The target is a bacterial phosphoribosyl-AMP cyclohydrolase, with this sequence: MLPSTIACTLGVCLLATAASAEDHASHAIPEQDVLDVQKEWGEGIVAISKVHKEGGDYTARAEEHINELYAYDLGDVMFKPTLAAEDQFRETFEEALSYFVGTEGSEDKGFAISGWTDVRWESNGVYTDDNSATAMGNYFFKKADGSETKVEYTFGYVKDDDGNLKINLHHSSLPFDPSPIAE

The starting design is a minibinder of 72 residues: SAKKRRRLAHKMRAALKRRRKNQRKLRKAIAKGNSEASRKRIAVLRKFIAMAEKKMAEVLKAAGVKTVSELL

The two are predicted to dock like this:
């Protein structure tokens, strides 16, 4: 579309640029939506630990956590959690559940049933577009004795048909420890 | 209701998909041979397949049908 001659020369570029940027920004996932689902994720880990402590069905709570927050029923999920050493990539719902609640005969001791009382977030950055998001930072897992474990995260998200953010990438690791190689 | 049935059909498709993924991993583990690590991995994958099949059975029961084809 070509407005007036002067507006068309500079104004078309400015209007087209502004309209293009505004249209893109108006459709982008708000960064707050990413932070909100991260908070929900942390609260879910604490909830699983609480249900376990109380003798309840923590496996069902963990199933709910994965179903609500991970994209296993939408497509491929790339998940490498910190403590997974042998079956590193938890490509299936069951592999993720096993990591969170444990499986007899496997390396999994149940990360989510290890008595976590809080998850504190320290976001480094969030990127969003219309249909996906990525986030990187630290989270701190706290136990009842007040101790915290610092862990580095990378999350990727996609939208389901209802517009809810679902994790399709999750990499989590301990910070680099230079002690063994500082010599 | 139609909404309930659509929701259960979605859950069934998801359960079928995760069973297929675990079965693929099981075939890969079997192909690697009979080491102790492979045998442990195979046993764990059989447990995961059973979990997916248990979910399928729960969905069929909730839907009031006996077979996947009746639901889907």
């Amino acid at each position: 579309m070509l407005p007036s001659t002067i507006a068309c020369t500079l104004g078309v570029c400015l209007l087209a640029t502004a309209a293009s940027a505004e249209d893109h920004a108006s459709h982008a996932i708000p960064e707050q939506d990413v932070l909100d689902v991260q908070k929900e994720w942390g609260e879910g880990i604490v909830a699983i630990s609480k249900v376990h402590k109380e003798g309840g069905d923590y496996t069902a709570r963990a199933e709910e956590h994965i179903n609500e927050l991970y994209a296993y029923d939408l497509g491929d999920v790339m998940f490498k959690p910190t403590l997974a050493a042998e079956d590193q990539f938890r490509e299936t719902f069951e592999e993720a559940l096993s990591y969170f609640v444990g499986t007899e005969g496997s390396e999994d001791k149940g990360f989510a049933i290890s008595g976590w009382t809080d998850v504190r977030w320290e976001s480094n950055g969030v990127y969003t577009d219309d249909n996906s998001a990525t986030a990187m930072g630290n989270y701190f897992f706290k136990k009842a004795d007040g101790s915290e474990t610092k862990v580095e995260y990378t999350f990727g998200y996609v939208k389901d048909d209802d517009g809810n953010l679902k994790i399709n990438l999750h990499h989590s690791s301990l910070p680099f420890d230079p002690s063994p190689i500082a010599e | 209701s139609a909404k309930k049935r659509r929701r259960l059909a979605h859950k069934m498709r998801a359960a079928l998909k995760r069973r297929r993924k675990n079965q693929r991993k099981l075939r890969k583990a079997i192909a690697k041979g009979n080491s102790e690590a492979s045998r442990k991995r195979i046993a764990v994958l059989r447990k995961f397949i059973a979990m997916a099949e248990k979910k399928m059975a729960e969905v069929l029961k909730a839907a009031g049908v006996k077979t996947v084809s009746e639901l889907l």

The site on the target is strongly acidic. A helical stretch supplies F93, E94, E95, L97 and S98, and the surrounding loops add the carboxylates of D73, D76, D87, E91, E104, D161 and D162. Among them lie uncharged residues such as L74, F89, T92, T103, G105 and S106.

The binder meets this surface with two helices. At the start, helix 1 presents R18, K21, N22 and K25, while helix 2 presents R41, V44, K47, F48 and M51. Each step mutates the incumbent, the best design so far, and is judged against it. All structures and outcomes here come from computer prediction, not from measurement in an assay.

## Step 1: Position 25

The first mutation is K to R at position 25, in helix 1. The lysine forms salt bridges with the target's E91 and E95, rests against E95 and donates a hydrogen bond to the backbone of F89.

Predicted binding is far weaker, and the starting design remains the incumbent. The variant cannot be placed on the target with confidence, so its contacts are unknown. Since the charge is conserved, the likely problem is shape: arginine's broad, flat guanidinium may not fit where lysine's compact amine does.

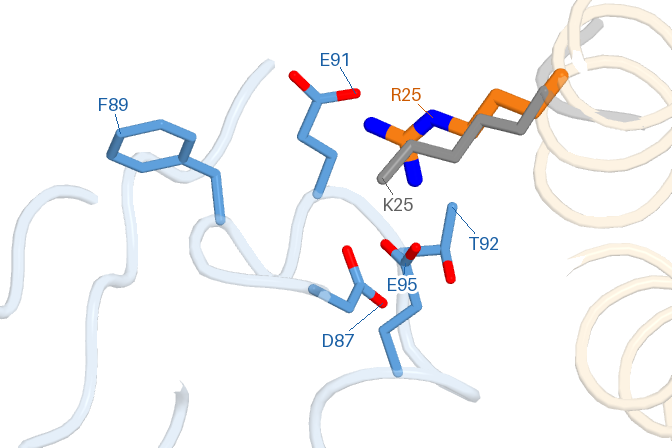
K to R at position 25, overlaid on the earlier pose near target F89, E91 and E95, with the old side chain gray, the new one orange and target residues blue. Dashes in these pictures mark polar contacts in a single prediction; the description keeps to bonds found in a majority of the models.

## Step 2: Position 10

Nearer the start of helix 1 comes H to R at position 10. The histidine only grazes the target's D73.

The variant scores above the incumbent and replaces it. R10 lies against the target's L74 and forms a salt bridge with D161, while the binder's R24 gains one with the target's E91. A long, positive side chain suits these acidic loops, although a new contact alone does not establish the cause of a gain.

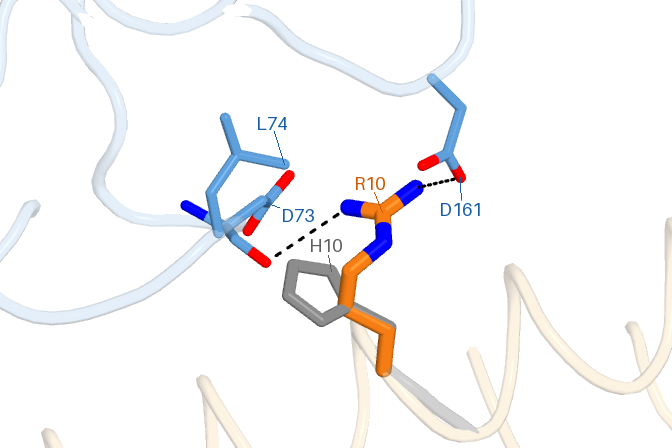
H to R at position 10, with the old binder overlaid on the new pose beside target D73, L74 and D161.

## Step 3: Position 52

In helix 2, the mutation is A to E at position 52. The alanine is linked to the target's E94 by a backbone hydrogen bond.

This change is expected to hurt badly, and A52 stays. The new glutamate sits close to the target's E94, so repulsion between the carboxylates is the probable cause. Elsewhere, the binder's K25 takes over from R24 in pairing with the target's E91, and the binder's V44 loses contact with the target's G105.

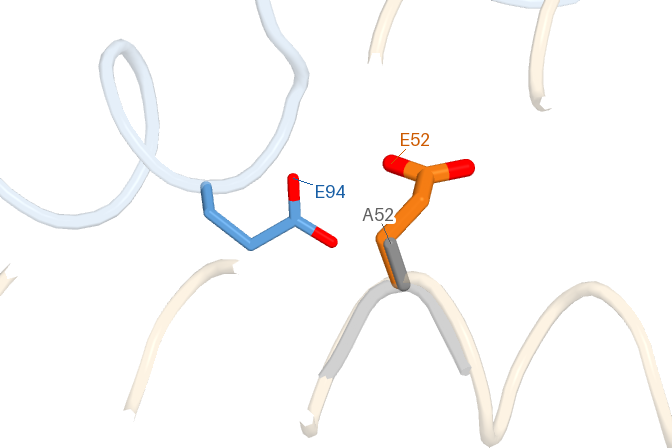
A to E at position 52, next to target E94.

## Step 4: Positions 18 and 48

This step combines R to K at position 18 with F to M at position 48. In helix 1, R18 lies across the target's T92 and F93 and pairs with E94. In helix 2, F48 covers the target's E94, E95 and S98.

The pair is far inferior by the score, and neither mutation is kept. No reliable arrangement of the complex emerges. Both original residues touch the target's E94, so the hold on that helix may be disturbed, but this step cannot divide the blame.

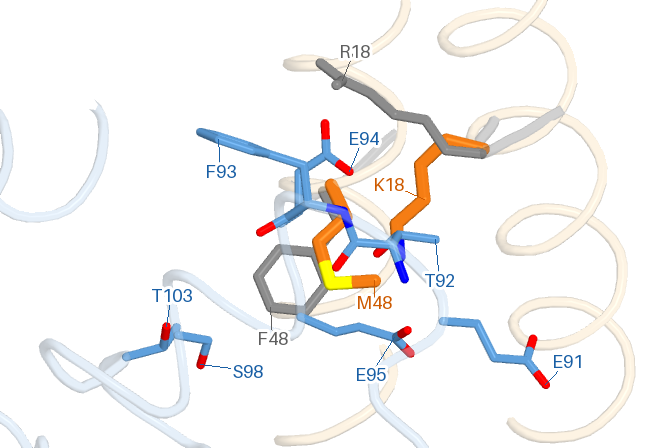
R to K at position 18 and F to M at position 48, overlaid on the earlier pose near target T92, F93, E94, E95 and S98.

## Step 5: Position 10

Next is R to V at position 10, where the arginine touches the target's L74 and pairs with D161.

Predicted binding is essentially unchanged, and the incumbent keeps R10. Valine merely brushes the target's D73, so the salt bridge appears dispensable. The gain in step 2 may owe more to removing histidine than to adding arginine, though the contacts do not show why.

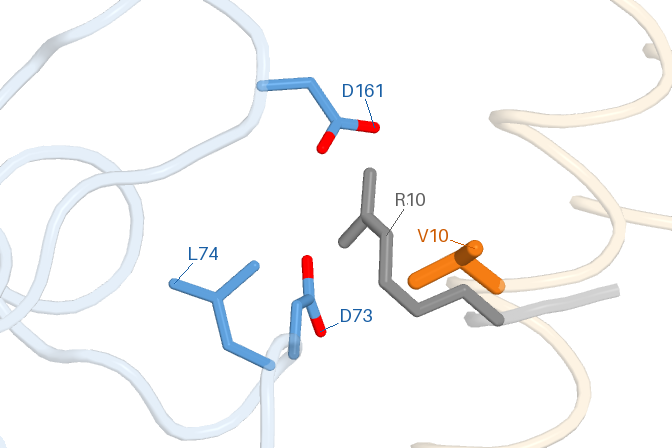
R to V at position 10, near target D73, L74 and D161.

## Step 6: Positions 7 and 47

Here R to K at position 7 accompanies K to L at position 47. R7, in helix 1, has no stable contact with the target, and K47, in helix 2, only skims the target's T103.

Predicted binding is improved, and both mutations enter the incumbent. Yet K7 also lacks a stable partner, and L47 makes the same glancing contact as the lysine it replaces. The contacts do not explain the gain, and neither mutation can be credited alone.

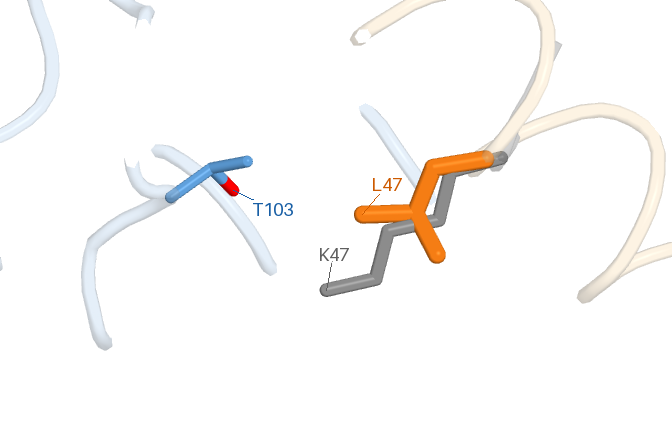
K to L at position 47, beside target T103.

## Step 7: Position 22

The mutation is N to H at position 22, in helix 1. The asparagine hydrogen-bonds to the target's T92 and E94 and sits against T92.

Predicted binding is much stronger, making this the new incumbent. H22 preserves those interactions and also presses against the target's E95. Its larger ring plausibly fills the space better while still offering polar atoms.

Other contacts shift too. The binder's K3 gains a salt bridge with the target's D162, and R10 settles against the target's D73 and L74. The binder's K25 gives up a salt bridge to D87, its hydrogen bond to F89 and its packing against E95.

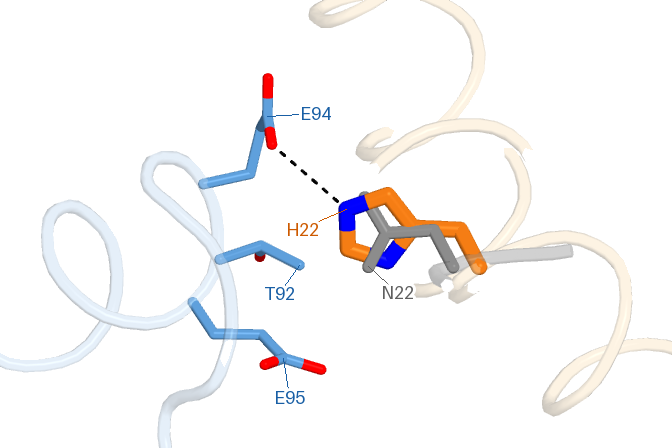
N to H at position 22, among target T92, E94 and E95.

## Step 8: Positions 3 and 7

Near the binder's amino terminus, K to R at position 3 is paired with K to E at position 7. In the incumbent, both lysines form salt bridges with the target's D162.

The variant scores about level with the incumbent and is not adopted. R3 maintains the bridge, whereas E7 has no lasting target contact. This end of helix 1 seems to tolerate a charge reversal, perhaps because a positive neighbor still reaches the aspartate.

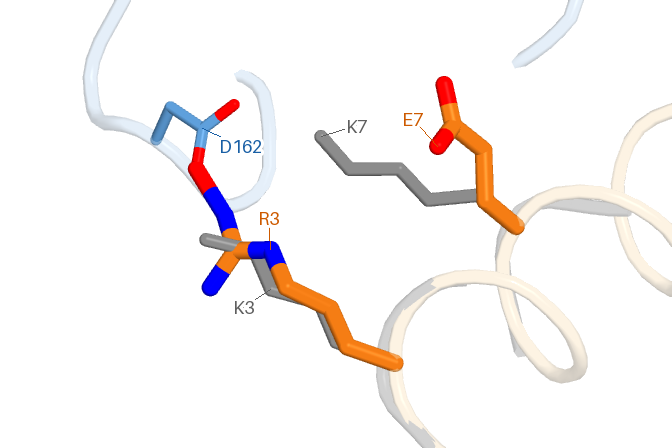
K to R at position 3 and K to E at position 7, near target D162.

## Step 9: Position 48

This step makes F to W at position 48. The phenylalanine lies over the target's E94, E95 and S98.

Predicted binding hardly moves, so F48 is retained. Tryptophan covers the same residues, and the binder's V44 picks up contact with the target's G105. Either aromatic ring can apparently rest on the hydrocarbon portions of the glutamates, with no evident reward for extra size.

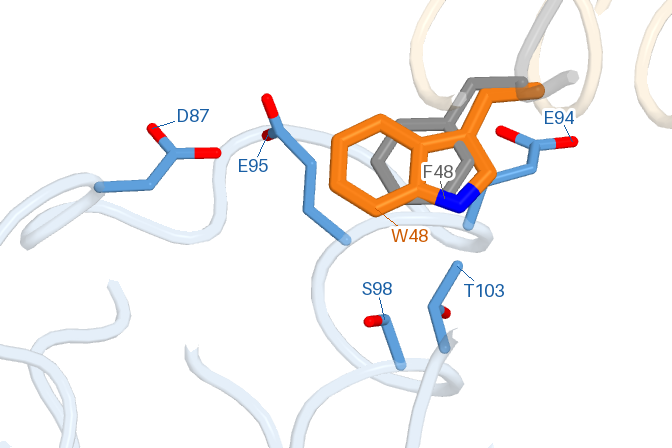
F to W at position 48, with target E94, E95 and S98.

## Step 10: Positions 2 and 22

The mutations are A to R at position 2 and H to L at position 22, both in helix 1. A2 makes no regular target contact. H22 hydrogen-bonds to the target's T92 and E94 and fits against T92 and E95.

Together they are expected neither to help nor to hurt, and the incumbent stands. R2 finds no steady partner, while L22 keeps the packing without the hydrogen bonds. The binder's R18 shifts from the target's E94 toward Y72 and D73, and the binder's K11 replaces R10 against D73.

Histidine and leucine both reach E95, which asparagine does not, so packing may matter more than hydrogen bonding at position 22. The second mutation and the rearranged contacts make that inference tentative.

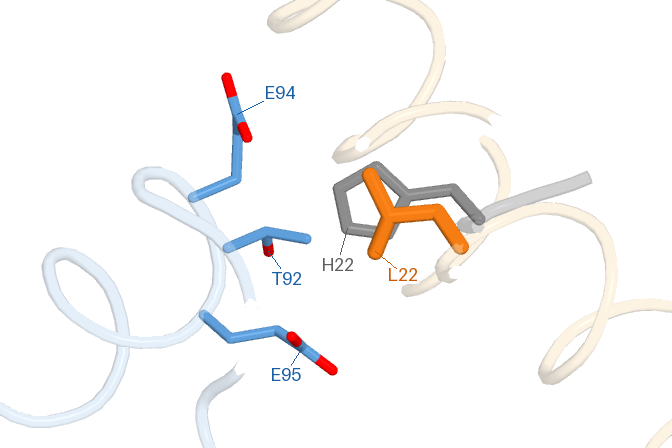
H to L at position 22, among target T92, E94 and E95.

## Step 11: Position 10

Now comes R to N at position 10. In this incumbent, the arginine rests on the target's D73 and L74 and bridges to D161.

Predicted binding is about the same, and R10 stays. Asparagine makes only faint contact with D73. As with valine, losing arginine's contacts costs little, which suggests that they bear little of the load.

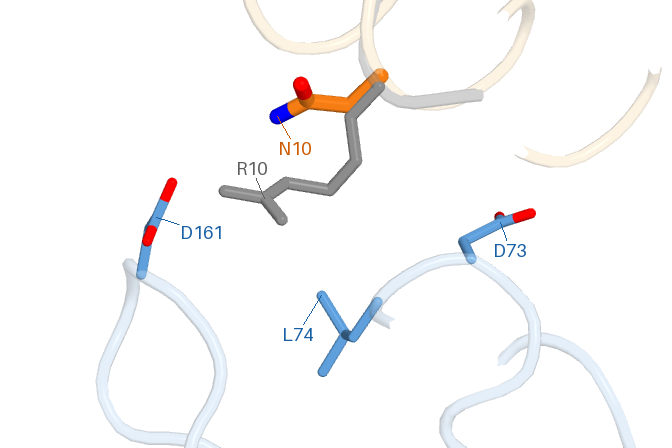
R to N at position 10, near target D73, L74 and D161.

## Step 12: Position 40

The next mutation is K to I at position 40, in helix 2. The lysine just reaches the target's G105.

The variant scores below the incumbent and is dropped. I40 lightly touches the target's G105 and S106, while the binder's V44 loses its packing against S106. The branched side chain may disturb the fit along this loop, or the loss of positive charge may reduce attraction to the acidic surface.

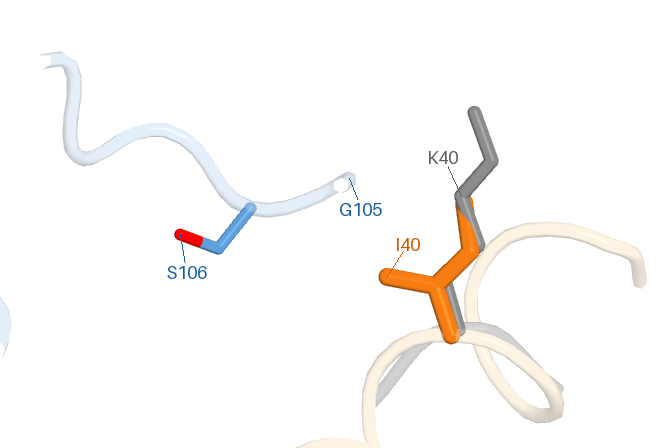
K to I at position 40, beside target G105 and S106.

## Step 13: Position 9

In helix 1, A to R at position 9 changes a residue with no consistent target contact.

Predicted binding is effectively unchanged, and A9 remains. The arginine finds no regular partner either. Added positive charge seems to offer little at a position that does not engage the target.

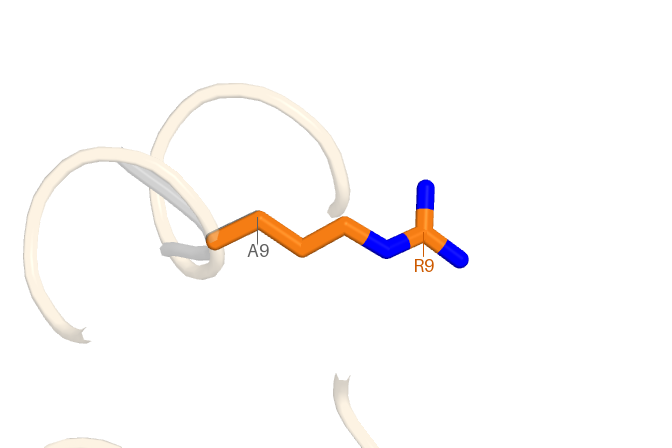
A to R at position 9, with no target residue close enough to be drawn.

## Step 14: Positions 14 and 17

Also in helix 1, A to P at position 14 comes with K to R at position 17. A14 sits against the target's D73, and K17 forms a salt bridge with the target's D76.

Predicted binding is reduced, and both mutations are discarded. P14 still touches D73, but R17 loses the bridge and only grazes the target's L74 and G75. The binder's K3 and K7 also let go of D162, and R10 no longer rests on D73.

Proline lacks the backbone amide hydrogen that a helix uses, so it may distort this segment. The lost bridge at position 17 is another possible cause, and the two cannot be separated here.

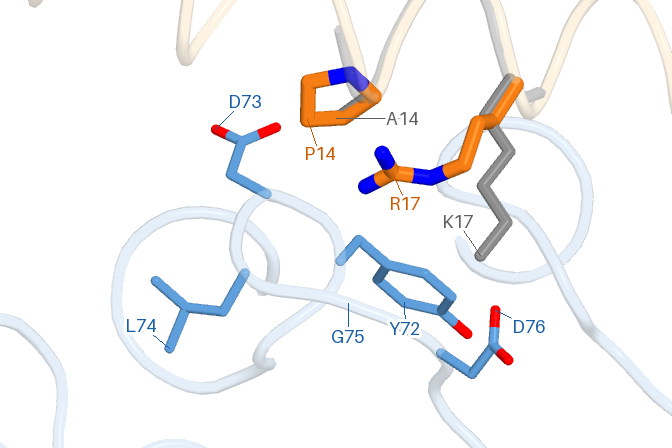
A to P at position 14 and K to R at position 17, along target Y72 through D76.

## Step 15: Position 18

This time R to K at position 18 is made alone. The arginine stretches over the target's T92, F93 and E94 and forms a salt bridge with E94.

The variant scores far below the incumbent, which keeps R18. K18 instead pairs with the target's D76, hydrogen-bonds to the backbone of G75 and lies against E91 and T92. The binder's K21 moves from T92 to E91, and K11 replaces R10 against D73.

These new contacts apparently do not compensate for the original arrangement, which may depend on arginine's reach and broad end group. This mutation could account for the loss in step 4, leaving the effect of methionine at position 48 unknown.

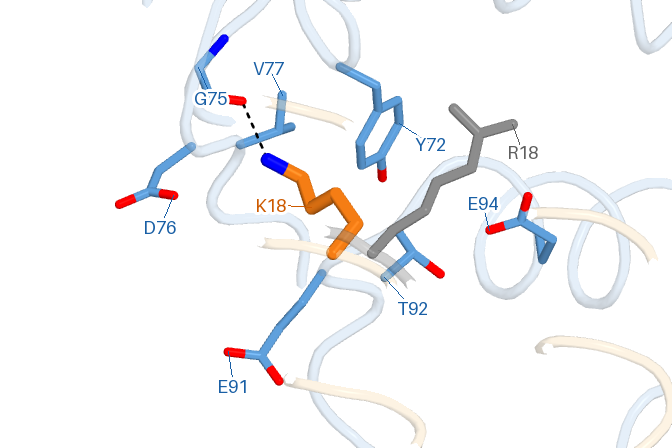
R to K at position 18, with target G75, D76, E91, T92 and E94.

## Step 16: Positions 10 and 51

This step joins R to K at position 10 with M to N at position 51. R10 contacts the target's D73, L74 and D161, while M51, in helix 2, leans on the target's E94.

Predicted binding is much weaker, and the incumbent is retained. K10 keeps the bridge to D161 but not the packing, and N51 still touches E94. Because position 10 accepts valine and asparagine, suspicion falls on position 51, where a short polar amide may be a poor substitute for flexible, nonpolar methionine. That mutation is not tested alone, however.

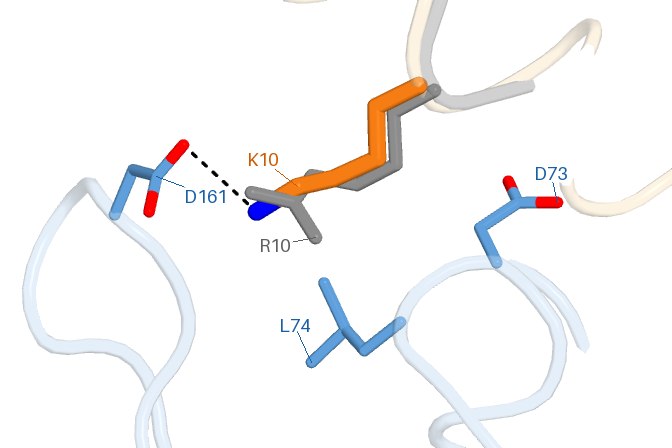
R to K at position 10, near target D73, L74 and D161.

## The final design and what the target favors

The best design is the incumbent from step 7: SAKKRRKLARKMRAALKRRRKHQRKLRKAIAKGNSEASRKRIAVLRLFIAMAEKKMAEVLKAAGVKTVSELL

It carries R to K at position 7, H to R at position 10, N to H at position 22 and K to L at position 47. Its predicted binding is far stronger than that of the starting design, and its interface is modelled with confidence.

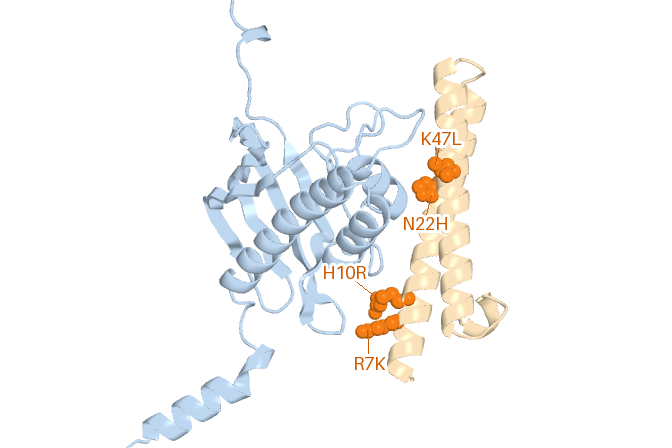
The whole final complex, with the target pale blue, the binder pale orange and the side chains that differ from the start as orange spheres.

The predictions favor a positively charged binder that fits closely around the target's E91 to E95. On binder helix 1, they call specifically for arginine at 18 and lysine at 25. Position 22 does best with a side chain that packs against the target's T92 and E95, such as histidine or, apparently, leucine. On helix 2, either phenylalanine or tryptophan serves at 48, methionine is probably worth keeping at 51, and lysine is preferred to isoleucine at 40.

Binder positions 2, 3, 7, 9 and 10 look more permissive, although histidine at 10 is disfavored, and K7 and L47 are supported only as a pair. The predictions argue against an acidic residue at 52 beside the target's E94, against combining proline at 14 with arginine at 17, and against treating lysine and arginine as interchangeable at the center of the interface.